# Substitutions in a minibinder against an 8-oxo-dGTP diphosphatase

A phenylalanine, flanked by a serine and a leucine in a β-strand, was the most distinctive residue of the site considered here. It belonged to the 8-oxo-dGTP diphosphatase of Candidatus Berkiella cookevillensis, the target of a 63-residue minibinder.

Target sequence: MKIVRVVLARNISIVMVDLNNTKLKPSRVLPLEVAVGILVNEQKQLLLTQRQSHQPYSNYWEFPGGKIEQFETPLVGLVRELTEEIGISELDAHSFLTVQHVYPEYCVRLRVFWVRDYQGIPFGKEGQSLAWCSRAELKNYPLLPANDVIIQALESLEIL

Starting binder: MIKKKFKNLEELKEYLESGEFKDIAKRFKGYVVLIIHEDASEEDMEEIDKLLDKVIEFLFELD

Co-folded model of the target and the binder:
């Protein structure tokens, strides 16, 4: 897999990744849109949530978020999902990264936000485990593959 | 891996509509597009989404 990475100068950047040996099929389905929140605490740790045993990739870790519903803006979807999953509210969030991942039969678009401020203490409201993870500790967590792209972007921004 | 920097949304739009991008995209069957946009407004994000929709249509040859 070839990754096209663009390191910013405060501007818009494109990264393209060649998936090699992937055959594309025509699709009439709009991309699945997902909102993702990056929460950073005072110790510069990132909040991760663990996928539950009934989910695909069970016990893997991911940034909190979920599907953006029809007629929701990405920010509204983020607020709803974080309230439902980890019980926080009144988000001060800023979009900084869009990931479009093209698979042979469907496409996923992740809208990634910095969550700079919020009310409440995050907890696994759906019963999932949470972890505050430093940059050095990220390698010790079995992360979903799409999260590697997000981490690379965070490293490119020299945030962390 | 292909890496491009843009000063603003207009430069991004011009690139995504260019022959250069279209030639590269035709060679990349199945790929990840990562757009870093820390300065983008919500309106800019809507425009980026529209551009990415057009990219999907081009790559899949959708009507």
């Amino acid at each position: 897999m070839k990754i096209v990475r663009v390191v910013l100068a405060r501007n818009i950047s494109i990264v393209m990744v060649d998936l090699n040996n992937t055959k594309l099929k025509p699709s009439r389905v709009l991309p699945l849109e997902v909102a993702v929140g990056i929460l950073v605490n005072e110790q510069k740790q990132l909040l991760l949530t663990q996928r539950q045993s009934h989910q695909p990739y069970s016990n893997y870790w991911e940034f909190p978020g979920g599907k953006i519903e029809q007629f929701e803006t990405p920010l509204v979807g983020l607020v709803r999902e974080l309230t439902e999953e980890i019980g926080i509210s009144e988000l001060d969030a800023h979009s900084f990264l869009t990931v479009q991942h093209v698979y042979p039969e469907y496409c996923v678009r992740l809208r990634v936000f910095w969550v700079r401020d919020y009310q409440g203490i995050p907890f696994g409201k759906e019963g999932q485990s949470l972890a505050w993870c430093s940059r050095a500790e990220l390698k010790n967590y079995p992360l979903l593959p799409a999260n590697d792209v997000i981490i690379q972007a965070l490293e490119s921004l020299e945030i962390l | 891996m292909i890496k491009k920097k843009f000063k603003n949304l207009e430069e991004l739009k011009e690139y995504l509509e260019s022959g250069e991008f279209k030639d590269i995209a035709k060679r990349f069957k199945g790929y990840v597009v990562l757009i870093i946009h820390e300065d983008a407004s919500e309106e800019d994000m809507e425009e980026i989404d529209k551009l990415l929709d057009k990219v999907i249509e081009f790559l899949f040859e959708l009507d």

All structures and binding outcomes described here were computed, not measured. Each candidate was made by substitution in the incumbent, the best design up to that point, and was compared with it. The starting design could not be placed on the target with any confidence.

## The binder's third helix and its strands

The first candidate was L52Y, in the binder's third helix, where Leu52 had no assignable partner. It scored below the starting design. The tyrosine variant had no reliable position either, so the models offered no explanation.

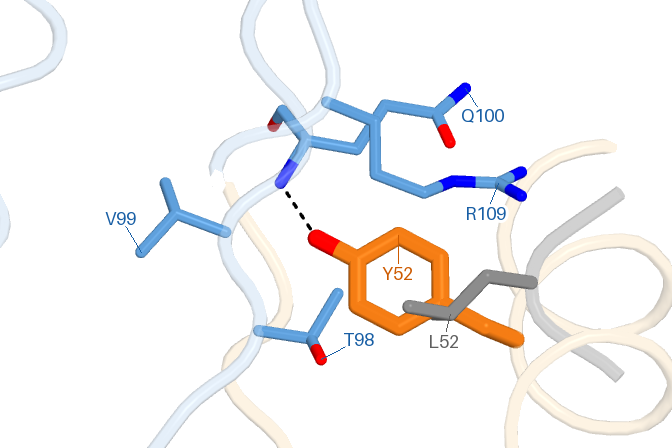
L52Y near target Thr98, Val99, Gln100 and Arg109, with the old side chain in gray, the new one in orange and the target's residues in blue. Here and below, any dashes link polar atoms that lie close in one sampled model; the text follows the consensus of the predictions, so the two can differ.

L34Y+L52E paired a substitution in the second strand with another at the same helical position. Neither leucine had contacts that could be trusted. The calculation disfavored the pair, and the placement stayed uncertain. Trading leucines for more polar residues might have disturbed the binder's own packing, but the two effects could not be separated.

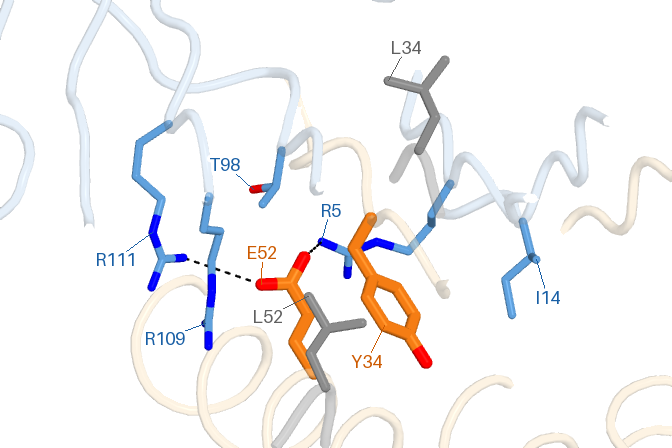
L34Y+L52E, with the old binder laid onto the new pose, near target Arg5, Ile14, Thr98, Arg109 and Arg111.

F6Y added a hydroxyl to the binder's Phe6, a first-strand residue with no established partner. Predicted binding was essentially unchanged. This conservative substitution left the complex as poorly defined as before.

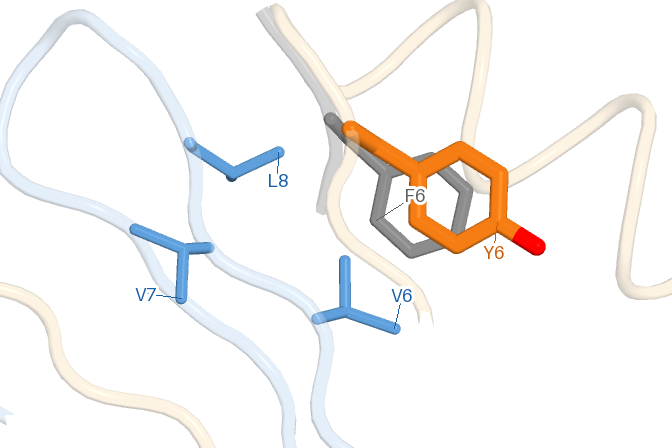
F6Y, with the old binder laid onto the new pose, beside target Val6, Val7 and Leu8.

Near the end of the third helix, F60D exchanged an aromatic ring, its contacts likewise unknown, for a short acidic side chain. The substitution was predicted to weaken binding. Loss of hydrophobic surface was a plausible cause, though no dependable pose emerged to support it.

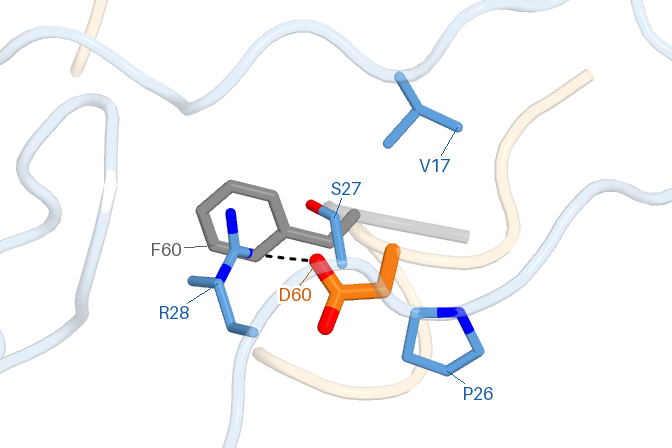
F60D, with the old binder laid onto the new pose, near target Val17, Pro26, Ser27 and Arg28.

Y31L+M45D altered the binder's Tyr31 in the second strand and Met45 in the third helix, neither of which could be located against the target. The candidate scored about level with the starting design. Its new side chains had no credible contacts, and the result said little about either substitution alone.

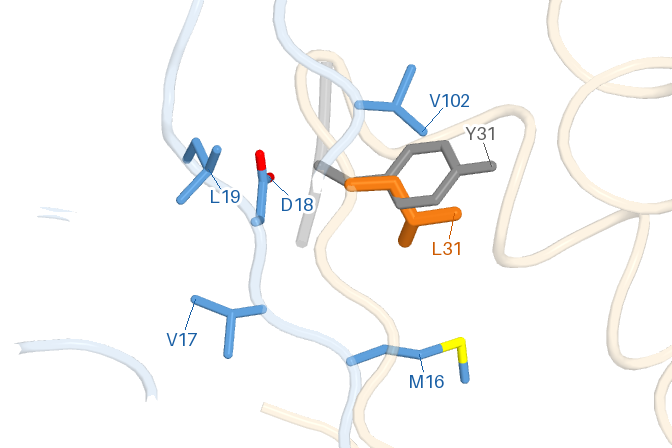
The Y31L substitution, with target Met16, Val17, Asp18, Leu19 and Val102.

M1D put an acid at the binder's N-terminus, where the methionine had no known partner. The calculation showed no real preference. Asp1 brushed the target's Lys2 and Ile3, apparently too lightly to matter, and the starting design remained the incumbent.

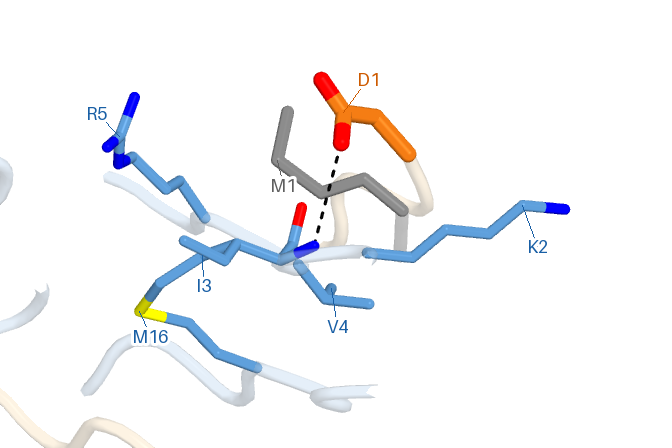
M1D alongside target Lys2, Ile3, Val4, Arg5 and Met16.

## The binder's strands and their flanks along the target's sheet

The next candidate carried Y31L alone, again replacing the binder's unplaced Tyr31. It was predicted to stabilize the complex and became the incumbent. Leu31 packed against the target's Met16, and its backbone hydrogen-bonded to that of the target's Val102. The smaller, nonpolar side chain may have let the binder's strand settle along the target's sheet. By comparison, M45D seemed to have cancelled this benefit in the earlier pair.

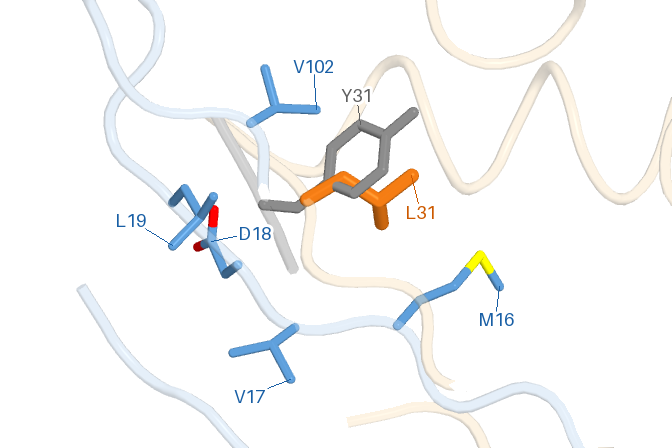
Y31L among target Met16, Val17, Asp18, Leu19 and Val102.

K4R kept the positive charge at the binder's Lys4, a first-strand residue that made no consistent contact with the target. This candidate was expected to be a weaker binder than the incumbent. It could no longer be positioned reliably, a result that the old contacts did not explain.

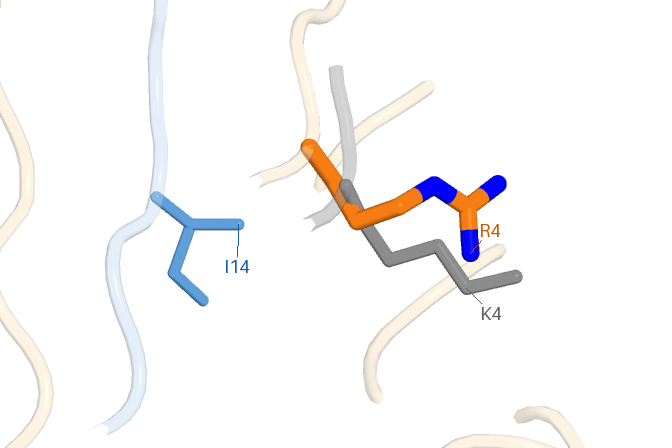
K4R near target Ile14.

I36F enlarged a side chain in the binder's second strand. Ile36 had only grazed the target's Asn11, Ile12, Ser13, Phe96 and Leu97. The substitution was predicted to strengthen binding greatly, and it was carried forward with Y31L.

Phe36 packed against the target's Ser13, Val15, Phe96 and Leu97, and reached Ala153, Leu154, Leu157 and Ile159 in and just beyond the C-terminal helix. It also formed a backbone hydrogen bond with Ser13. The ring probably filled a hydrophobic recess between sheet and helix that isoleucine was too short to occupy. That appeared to far outweigh the loss of packing between binder Met45 and target Arg111.

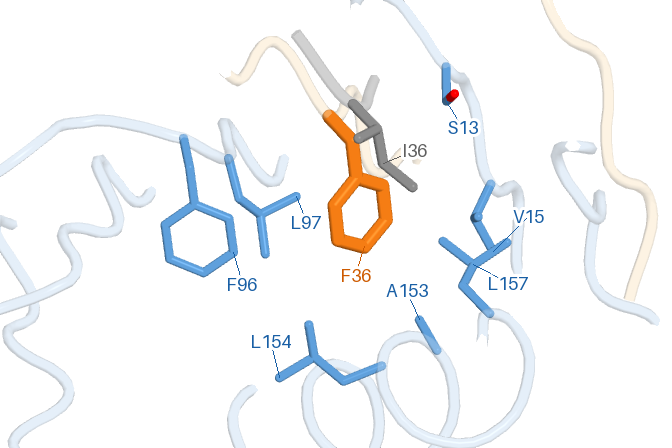
I36F with target Ser13, Val15, Phe96, Leu97, Ala153, Leu154 and Leu157.

H37E changed the adjacent loop residue. The binder's His37 had packed on the target's Ser95, Phe96 and Leu97 and paired its backbone with that of Phe96. It had also hydrogen-bonded to the backbone of Leu97 and to both backbone and side chain of Thr98. The candidate scored far below the incumbent, and its pose became uncertain. An imidazole offers a flat packing face and can donate hydrogen bonds, whereas a charged glutamate side chain only accepts them, which likely made it a poor match for this strand edge.

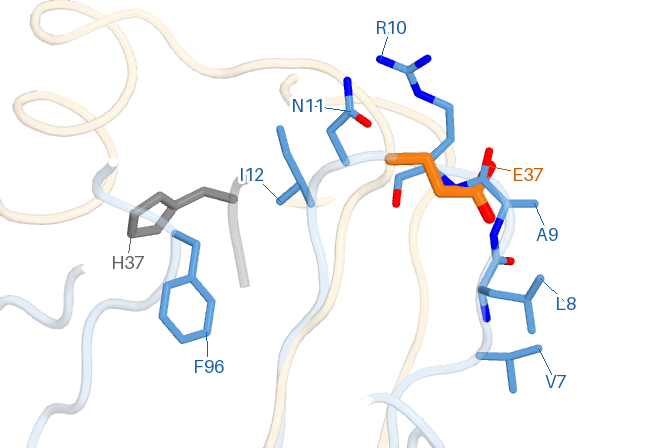
H37E, with the variant laid onto the earlier design's pose, near target Val7, Leu8, Ala9, Arg10, Asn11, Ile12 and Phe96.

I56V trimmed a single carbon from the binder's third helix, where Ile56 had rested on the target's Pro31, Gln100 and Cys107. The calculation favored it, making this the new incumbent. Val56 kept Gln100 and Cys107 but no longer reached Pro31. Binder Lys4 also lost its packing on target Ile14, as did binder Phe60 on target Val29. A smaller side chain may have let the helix sit more comfortably, but the contacts alone did not account for the gain.

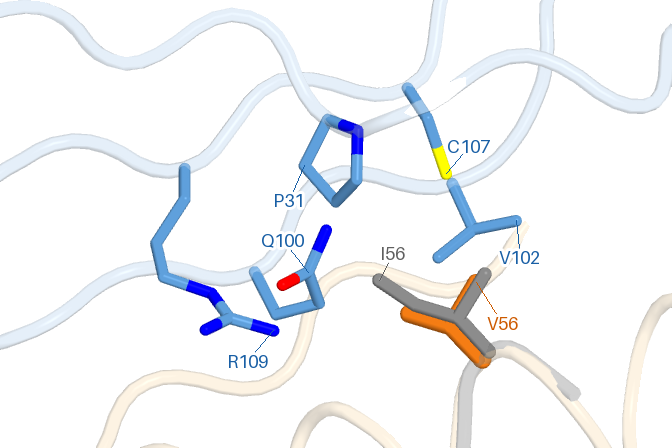
I56V with target Pro31, Gln100, Val102, Cys107 and Arg109.

H37E was then tried on the design carrying Val56, in which the binder's His37 still held the same packing and hydrogen bonds along target Ser95 to Thr98. Once more it was predicted to destabilize the complex severely, and no trustworthy placement remained. The agreement between the two backgrounds supported the idea that the histidine anchored this end of the strand.

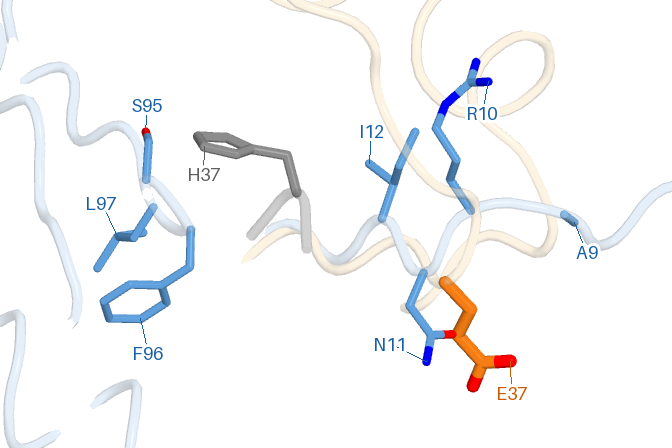
H37E, with the variant laid onto the earlier design's pose, near target Ala9, Arg10, Asn11, Ile12, Ser95, Phe96 and Leu97.

V32N+D63Q combined substitutions in the binder's second strand and at its C-terminus. Val32 had packed on the target's His101 and Val149, while Asp63 had no persistent partner. The pair was expected to give a stronger binder, and both substitutions entered the incumbent.

Asn32 packed on the target's Ala9, Asn11 and His101, paired its backbone with that of Ala9, and hydrogen-bonded to His101 and the backbone of Arg10. Gln63 merely skimmed target Pro104. Elsewhere, binder Phe60 gained target Tyr106 and lost Ser27, and binder Leu34 lost target Leu97. An amide bridging two target segments was an attractive explanation, but removal of the charge at position 63 could also have contributed, and neither substitution was tested alone.

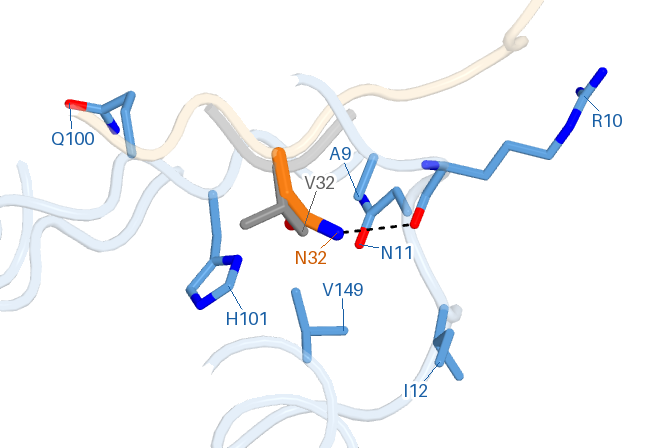
V32N, with the old binder laid onto the new pose, among target Ala9, Arg10, Asn11, Ile12, Gln100, His101 and Val149.

E38K reversed the charge of the binder's loop residue Glu38, which had made only glancing contact with the target's His94 and Phe96. Binding was predicted to weaken sharply. Lys38 lay loosely against target Asn11 and His94, and the pose shifted. Binder Leu34 regained target Leu97, but binder Met1 lost target Val7 and Ala153, and the backbone hydrogen bond between binder Ile2 and target Leu8 broke. The penalty seemed to come from this wider rearrangement, although the faint local contacts did not reveal its cause.

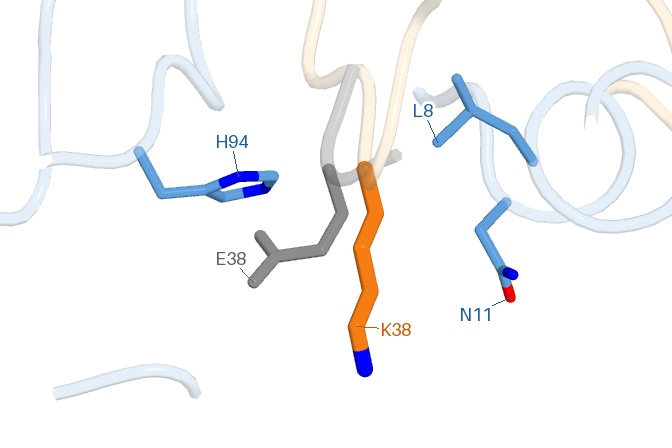
E38K, with the old binder laid onto the new pose, near target Leu8, Asn11 and His94.

## The binder's N-terminus and second helix

K3F replaced the binder's Lys3, a first-strand residue that had hydrogen-bonded to the backbone of target Ser156 and packed on Leu157. The candidate scored much the same as the incumbent and was not kept. Phe3 packed on the target's Val7, Ser156 and Leu157, so added nonpolar contact may have roughly repaid the lost hydrogen bond.

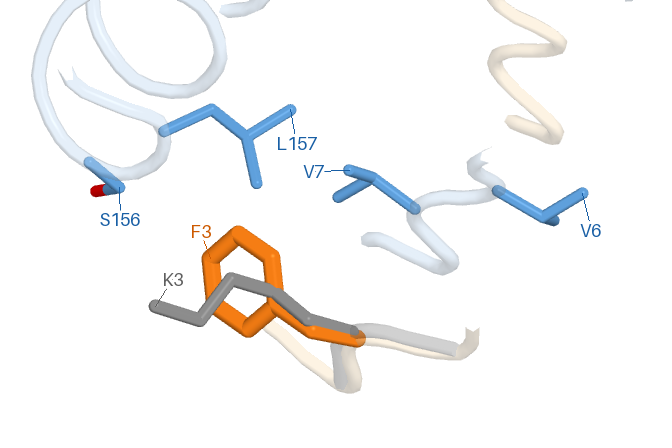
K3F with target Val6, Val7, Ser156 and Leu157.

In the binder's second helix, R27K exchanged one basic residue for another. Arg27 had been just within reach of the target's Arg10. The substitution was disfavored by the calculation. Lys27 found no lasting partner and the pose moved, separating binder Met1, Lys3 and Leu9 from target Ala153, Leu157 and Met1, respectively. Those losses could explain the outcome, but why so mild a substitution provoked them was unclear.

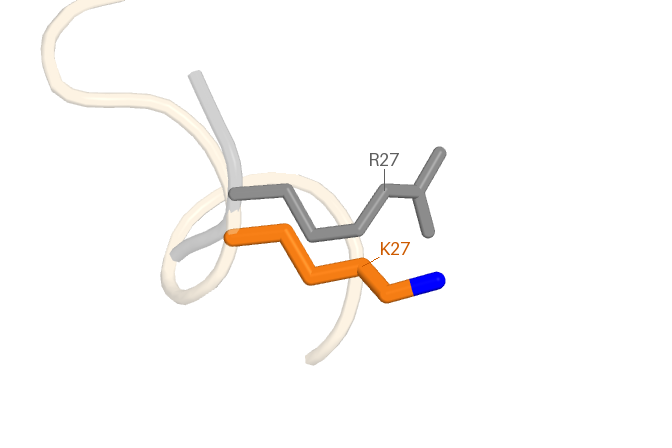
R27K, with no target residue close enough to be drawn.

M1S+F6M changed both ends of the binder's N-terminal segment. Met1 had packed on the target's Val7, Gln152 and Ala153, while Phe6 had packed on target Val6 and made a backbone hydrogen bond with Val4. This candidate scored below the incumbent.

Met6 preserved both interactions of the phenylalanine, but Ser1 only brushed target Leu8 and Ala9. Binder Lys3 lost target Ser156 and Leu157, and binder Leu9 lost target Met1. New packing of binder Leu12 on target Val6 and binder Leu34 on target Leu97 apparently did not compensate. The contacts pointed toward the shortened side chain at position 1, though the pairing left that unproven.

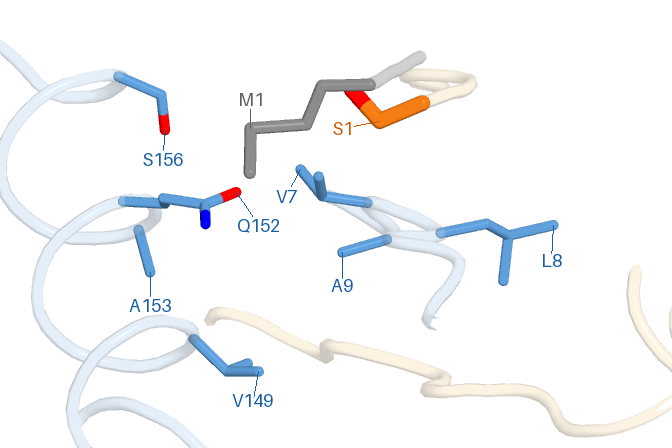
The M1S substitution, with target Val7, Leu8, Ala9, Val149, Gln152, Ala153 and Ser156.

## The interface as a whole

The best design overall carried Y31L+V32N+I36F+I56V+D63Q. It scored far above the start, and its interface was predicted with confidence.

Final binder: MIKKKFKNLEELKEYLESGEFKDIAKRFKGLNVLIFHEDASEEDMEEIDKLLDKVVEFLFELQ

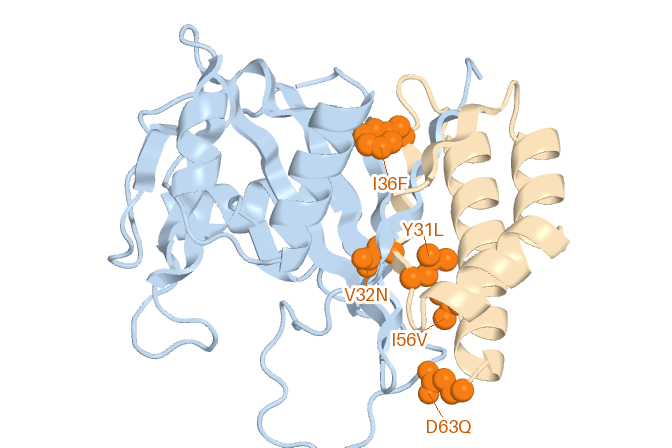
The whole final complex, with the target in pale blue, the binder in pale orange and the side chains that differ from the start as orange spheres.

The predictions favored a binder that joined the target's sheet through backbone hydrogen bonds. Binder Ile2, Lys4 and Phe6 paired with target Leu8, Val6 and Val4. The second strand alternated between two target segments: Asn32, Leu34 and Phe36 paired with Ala9, Val7 and Arg5, while Val33, Ile35 and the adjoining His37 paired with Gln100, Thr98 and Phe96. Phe36 had earlier paired with Ser13, so the register of the target's N-terminal segment varied between models and deserved some caution.

Among the binder's side chains, the calculation most clearly favored a large aromatic at position 36, between the target's Phe96 and its C-terminal helix, and a histidine at 37 to pack and hydrogen-bond along the strand edge. It preferred leucine to tyrosine at 31 and valine to isoleucine at 56. Asparagine at 32 and glutamine at 63 were supported only as a pair. In the third helix, binder Asp49 formed salt bridges with target Arg109 and Arg111, and Asp53 with Arg109, though neither acid was varied. Binder Leu52, Leu59 and Phe60 supplied nonpolar packing alongside them.

The predictions argued most strongly against glutamate at binder position 37 and lysine at 38. They also disfavored tyrosine at 52 and aspartate at 60, both tested before the pose was defined, and shortening Met1, tested only alongside F6M. Even K4R and R27K scored lower, so the calculation favored keeping those basic residues as they were, however little they had touched the target.